# Shaping a nanobody against a Desulfurella cofactor biosynthesis protein

An aspartate, negatively charged amid hydrophobic neighbors, sits on a strand of our target, a dinitrogenase iron-molybdenum cofactor biosynthesis domain-containing protein from Desulfurella. Nearby helices and loops complete the site facing the nanobody.

Target sequence: MKVMMPLIGDVLSEHFGRAQRFVIYEIENGVVKDKKFYDSIEHQEGAFPAWAKSQNVDLVILCGVGPRAIEFFNSYGIDVISGVAPQEHSKTMQDYLDGTLIYTNKSVCEH

Starting nanobody: DVQLVESGGGLVQAGGSLGLSCAASGTDLFVGSVGWYRQAPGKQREMVATSKGRKNIDYADSAKGRFTISRDNAKNTVYLQMNSLKPEDTAVYYCNYKRPGRYSGDYDYWGQGTQVTVSS

All structures and binding outcomes here come from computation, not measurement. Numbering runs sequentially along each chain, without an antibody scheme. Each variant adds substitutions to the running best, initially the starting nanobody, whose binding loops are CDR1, CDR2 and CDR3.

## 1. What does Gly53Ile do?

Prediction: Computed binding goes down sharply. In CDR2, Gly53 only grazes target Leu97, Asp98 and Gly99, and with isoleucine there is no reliably modelled complex. The loop may need glycine's small size or backbone freedom.

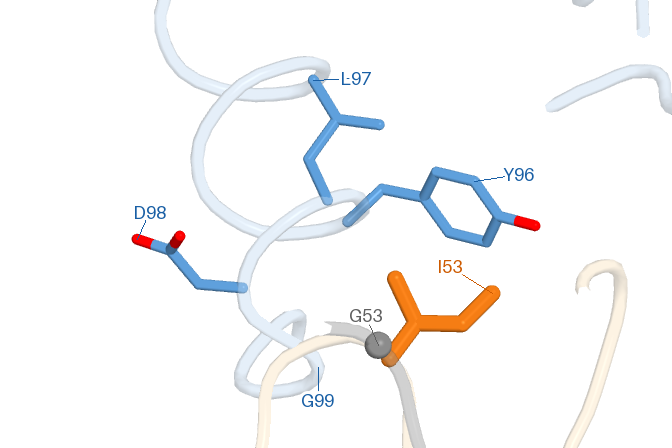
Gly53Ile is overlaid on the earlier pose, with the old residue gray, the new one orange and target Tyr96 through Gly99 blue. In every panel, a dashed line is a polar contact in that particular model; only those that persist from model to model count as bonds in the text.

## 2. How does Asp28Glu + Phe30Met + Tyr103His fare?

Prediction: This variant ranks far worse. In CDR1, Phe30 rests against target Met1, Gly30 and Leu97 and makes a backbone hydrogen bond to Tyr96; methionine keeps only the Met1 contact. Glu28 loosens against Met1, while His103 in CDR3 trades packing on target Asn74 for a backbone hydrogen bond. Losing the broad phenyl ring plausibly hurts, though its effect is not isolated.

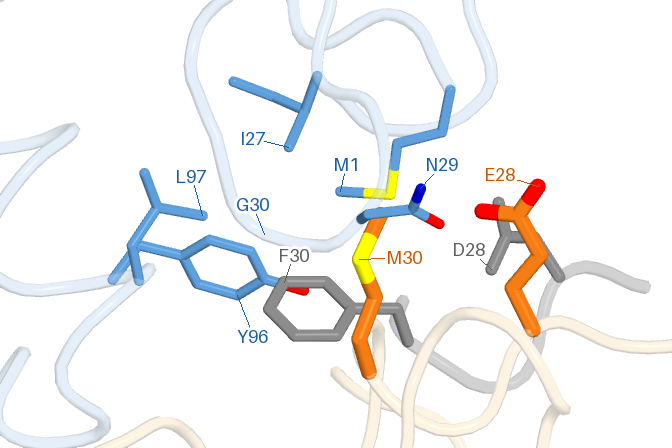
Phe30Met and Asp28Glu are shown with target Met1, Gly30, Tyr96 and Leu97.

## 3. What happens with Arg99Tyr?

Prediction: It is a much poorer predicted binder. Arg99 in CDR3 forms a salt bridge with target Asp79, the strand's aspartate. Neutral tyrosine cannot replace that charge pairing, which may be why the nanobody's placement becomes uncertain.

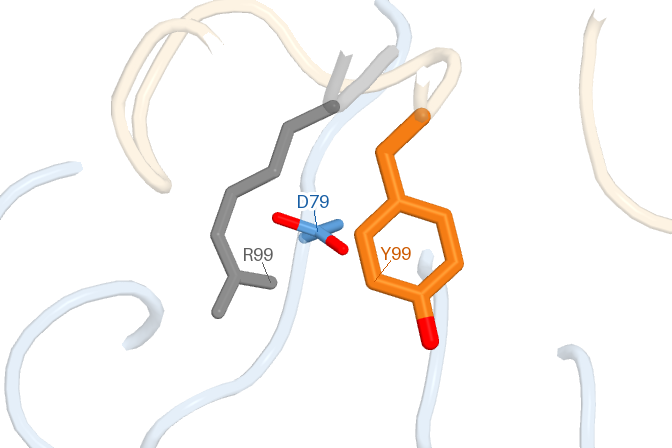
Arg99Tyr is shown beside target Asp79.

## 4. Where does Phe30His + Gly53Leu + Arg54Tyr land?

Prediction: It comes out far behind, without a dependable binding geometry. Arg54 in CDR2 had touched target Gly30 and Leu97 and paired with Asp98. The variant removes that charge, makes the ring at binder position 30 more polar and enlarges position 53; any of these could contribute.

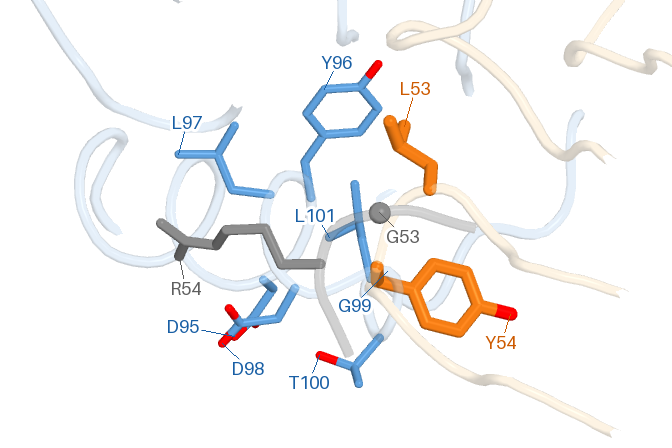
Arg54Tyr and Gly53Leu are overlaid on the earlier pose near target Leu97, Asp98 and Gly99.

## 5. What does Val31Ile change?

Prediction: Computed binding goes up, making this the running best. Val31 in CDR1 lies against target Asp79 and hydrogen-bonds through its backbone to Tyr96. Isoleucine keeps both contacts and also reaches target Met1, so its extra carbon probably fills spare room.

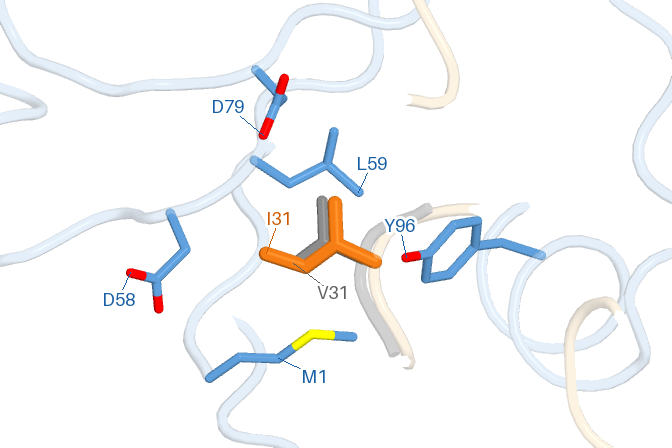
Val31Ile is shown with target Met1, Leu59, Asp79 and Tyr96.

## 6. What about Lys52His + Arg99Asn + Tyr103Thr + Ser104Tyr?

Prediction: The set is computed to be strongly unfavorable. It replaces binder residues touching target Gly99, Asp79 and Asn74, and no trustworthy complex emerges. Losing the charge of binder Arg99 is again a suspect, though three other substitutions accompany it.

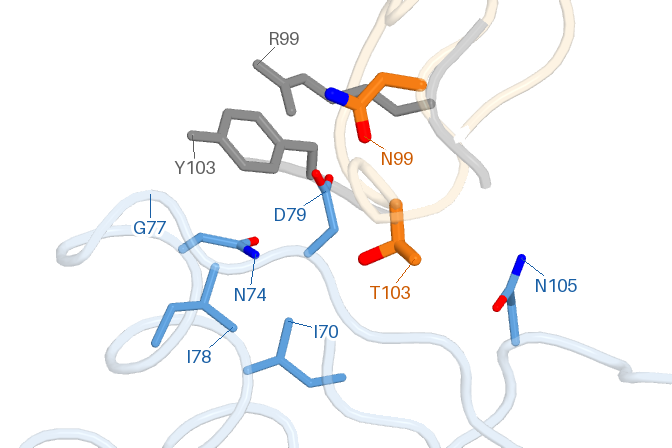
Tyr103Thr and Arg99Asn are overlaid on the earlier pose near target Asn74 and Asp79.

## 7. How does Gly101Arg fare?

Prediction: It ranks far worse. Gly101 in CDR3 brushes target Val80 and Asn105, and the arginine variant cannot be placed with confidence. With its present neighbors, this position may struggle to accommodate a long side chain.

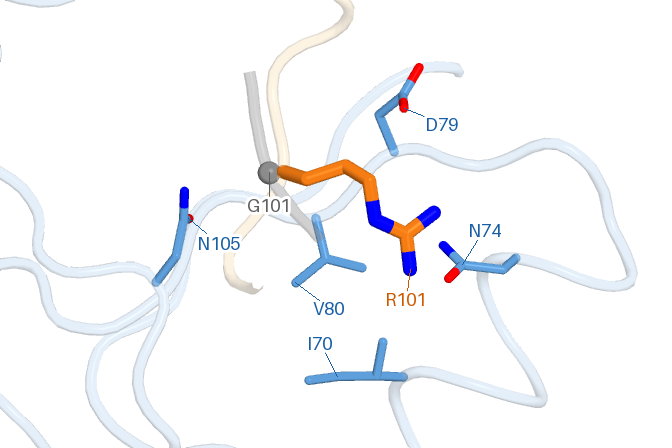
Gly101Arg is overlaid on the earlier pose near target Asn74, Asp79, Val80 and Asn105.

## 8. What follows from Ile31Arg + Lys52Ile + Lys55Val + Asp58Asn?

Prediction: Computed binding falls steeply. Binder Arg31 gains a salt bridge to target Asp79, but Val55 in CDR2 loses lysine's bridge to target Asp98. Binder Ile52 still meets target Gly99, and binder position 58 has no lasting contact either way. Contacts from binder Arg54, Pro100 and Tyr103 are also lost, so the new charge pair apparently cannot compensate.

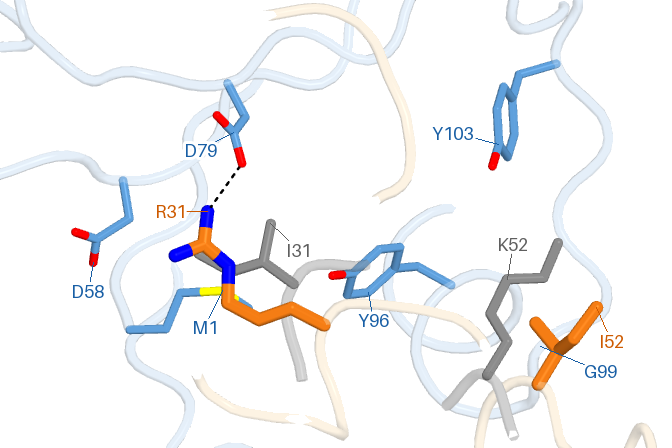
Ile31Arg and Lys52Ile are shown with target Met1, Asp79 and Gly99.

## 9. Where does Ile31Val + Lys52Arg + Ser104Gly rank?

Prediction: Far behind the running best. Binder Arg52 adds a hydrogen bond to the backbone of target Gly99, but Val31 gives up target Met1. In CDR3, Gly104 loses serine's faint touch on target Asn74, while Pro100 and Tyr103 lose packing against target Asp79 and Asn74, respectively. The lost packing may outweigh the added hydrogen bonding.

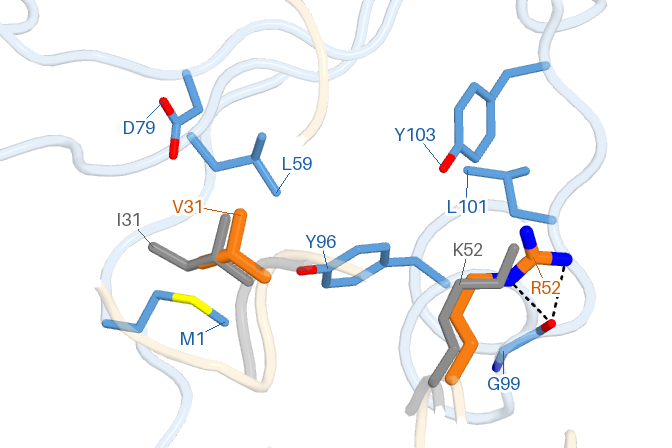
Ile31Val and Lys52Arg are shown with target Met1, Asp79 and Gly99.

## 10. What does Ile31Arg + Val34Ile + Lys52Leu + Gly101Arg do?

Prediction: It yields a much poorer predicted binder. Binder Ile31 had nestled against target Met1 and Asp79, and Lys52 against target Gly99, while Val34 in CDR1 had no persistent contact. With no reliable structure to inspect, the cause stays open, although Gly101Arg is already unfavorable alone.

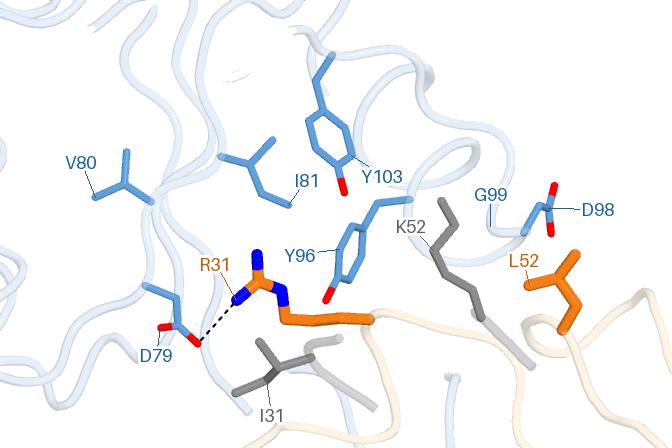
Ile31Arg and Lys52Leu are shown with target Asp79, Tyr96 and Gly99.

## 11. How about Arg54Leu + Gly101Arg + Ser104Gly?

Prediction: Computed binding drops heavily, and the modelled placement is uncertain. Binder Leu54 cannot keep arginine's salt bridge to target Asp98. A glycine at binder position 104 apparently does not make Arg101 tolerable in this combination.

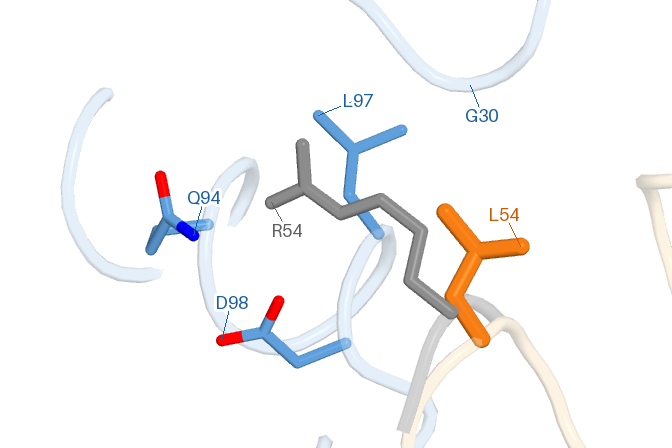
Arg54Leu is overlaid on the earlier pose near target Gly30, Leu97 and Asp98.

## 12. What happens with Arg54Leu + Gly101Arg + Arg102Gly + Gly105His?

Prediction: This variant comes out ahead and becomes the running best. Binder Leu54 gives up the Asp98 salt bridge but packs against target Gly30 and Leu97. In CDR3, Arg101 now packs against and hydrogen-bonds to target Asn74, Gly102 and Pro100 pair backbones with target Val80, and His105 makes no stable contact. Binder Ile31 also reaches target Leu59, and Lys52 swaps target Gly99 for a hydrogen bond to target Tyr103.

The previous variant shares the first two substitutions, which suggests that a flexible Gly102 lets the loop accommodate Arg101 and approach the strand. Positions 104 and 105 also differ, however, so the credit is uncertain.

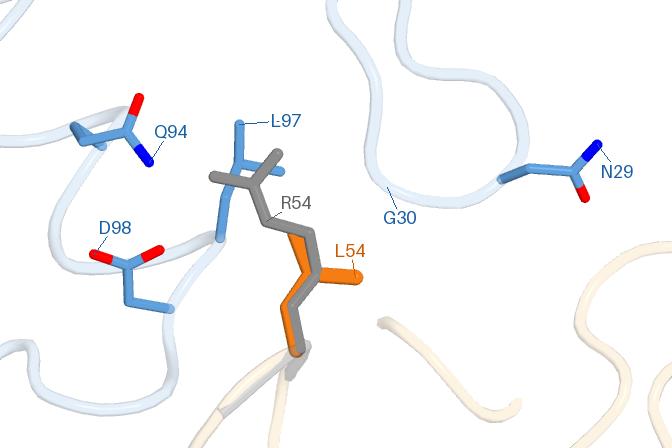
Arg54Leu is shown with target Asn29, Gly30, Leu97 and Asp98.

## 13. How does Ile31Val + Lys52Ile + Leu54Ile + Arg101Gly compare?

Prediction: It ranks far worse, with no convincing complex. The binder loses the side chains that hydrogen-bond to target Tyr103 and Asn74, while position 31 shrinks and position 54 changes its branching. Their individual costs cannot be separated.

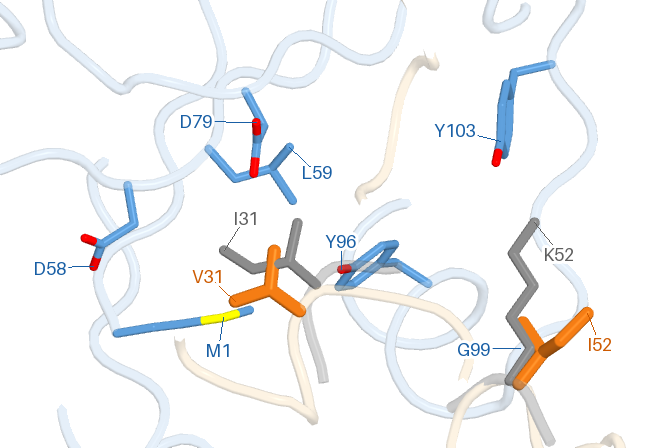
Ile31Val and Lys52Ile are shown with target Met1, Leu59, Asp79 and Tyr103.

## 14. What does Leu29Ile change?

Prediction: Computed binding is essentially level, and the running best keeps leucine. Neither side chain at this CDR1 position steadily touches the target, which fits a neutral swap.

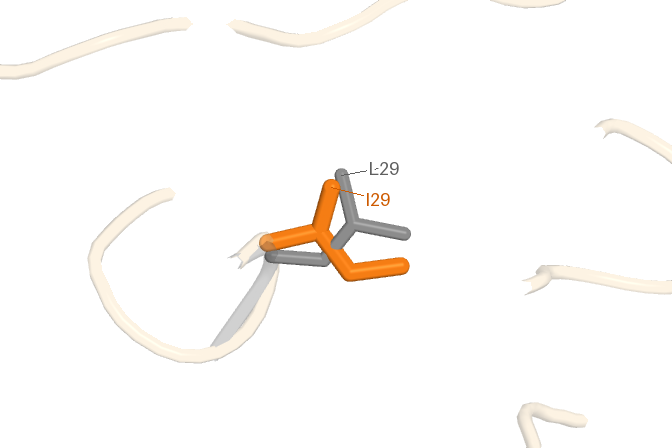
Leu29Ile is shown with no target residue near enough to draw.

## 15. Where does Asp28Gly + Ile31Met + Asp106Phe land?

Prediction: It is computed to be highly unfavorable, and its docking is unresolved. Binder Asp28 only skimmed target Met1, but Ile31 fitted against target Met1, Leu59 and Asp79, and Asp106 in CDR3 hydrogen-bonded to target Asn105. A phenyl ring cannot make that bond, and flexible methionine may fit less snugly than isoleucine.

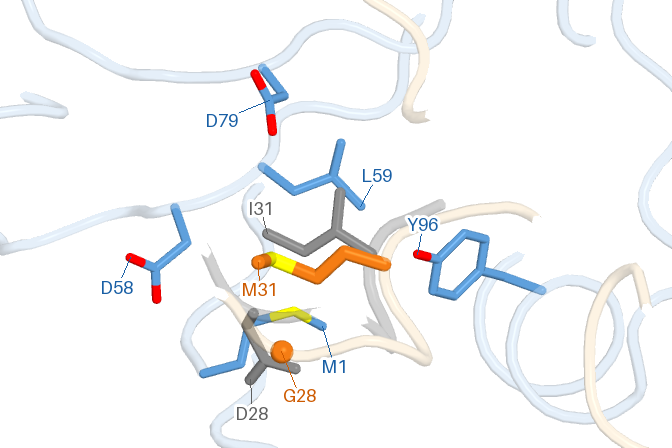
Ile31Met and Asp28Gly are shown with target Met1, Leu59 and Asp79.

## 16. What follows from Leu54Thr + Asp58Asn + Ser104Gly?

Prediction: It is a better predicted binder, and all three substitutions are kept. Binder Thr54 trades packing on target Leu97 for a side-chain hydrogen bond to its backbone. Gly104 forms backbone hydrogen bonds with target Asn105, as binder Tyr103 loses one, and Asn58 has no lasting contact. Binder Arg101 gains a salt bridge to target Asp79, and Lys52 regains target Gly99. Threonine's hydroxyl and glycine's flexibility may both help.

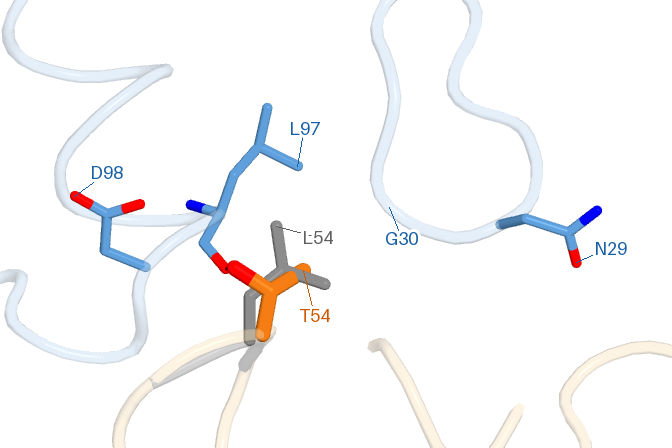
Leu54Thr is shown with target Asn29, Gly30, Leu97 and Asp98.

## What does this target want from a binder?

Variant 16 is the best overall, far ahead of the start in the prediction. It carries Val31Ile + Arg54Thr + Asp58Asn + Gly101Arg + Arg102Gly + Ser104Gly + Gly105His.

Final nanobody: DVQLVESGGGLVQAGGSLGLSCAASGTDLFIGSVGWYRQAPGKQREMVATSKGTKNINYADSAKGRFTISRDNAKNTVYLQMNSLKPEDTAVYYCNYKRPRGYGHDYDYWGQGTQVTVSS

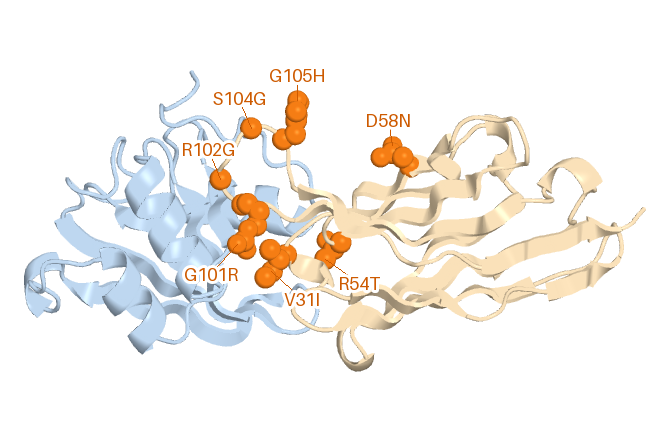
The final complex shows the target in pale blue and the binder in pale orange, with side chains that differ from the start as orange spheres.

In CDR1, the predictions favor hydrophobic side chains around target Met1: aromatic Phe30 and branched Ile31, the only gain isolated by a single substitution.

In CDR2, they favor a tiny Gly53 amid polar residues. Thr54 and Asn56 hydrogen-bond to the target's backbone from Leu97 to Gly99, Lys55 pairs with target Asp98, and Lys52 reaches target Tyr103.

In CDR3, they favor positive Arg99 and Arg101 facing target Asp79, glycines at 102 and 104 whose backbones meet target Val80 and Asn105, and Asp106 as a hydrogen-bond partner.

The predictions argue against bulk at binder position 53, removing the charge at 99 and, less directly, replacing Phe30 or Ile31. Context matters too: Arg101 is unfavorable alone and comes out ahead only in designs that also carry Gly102 and His105.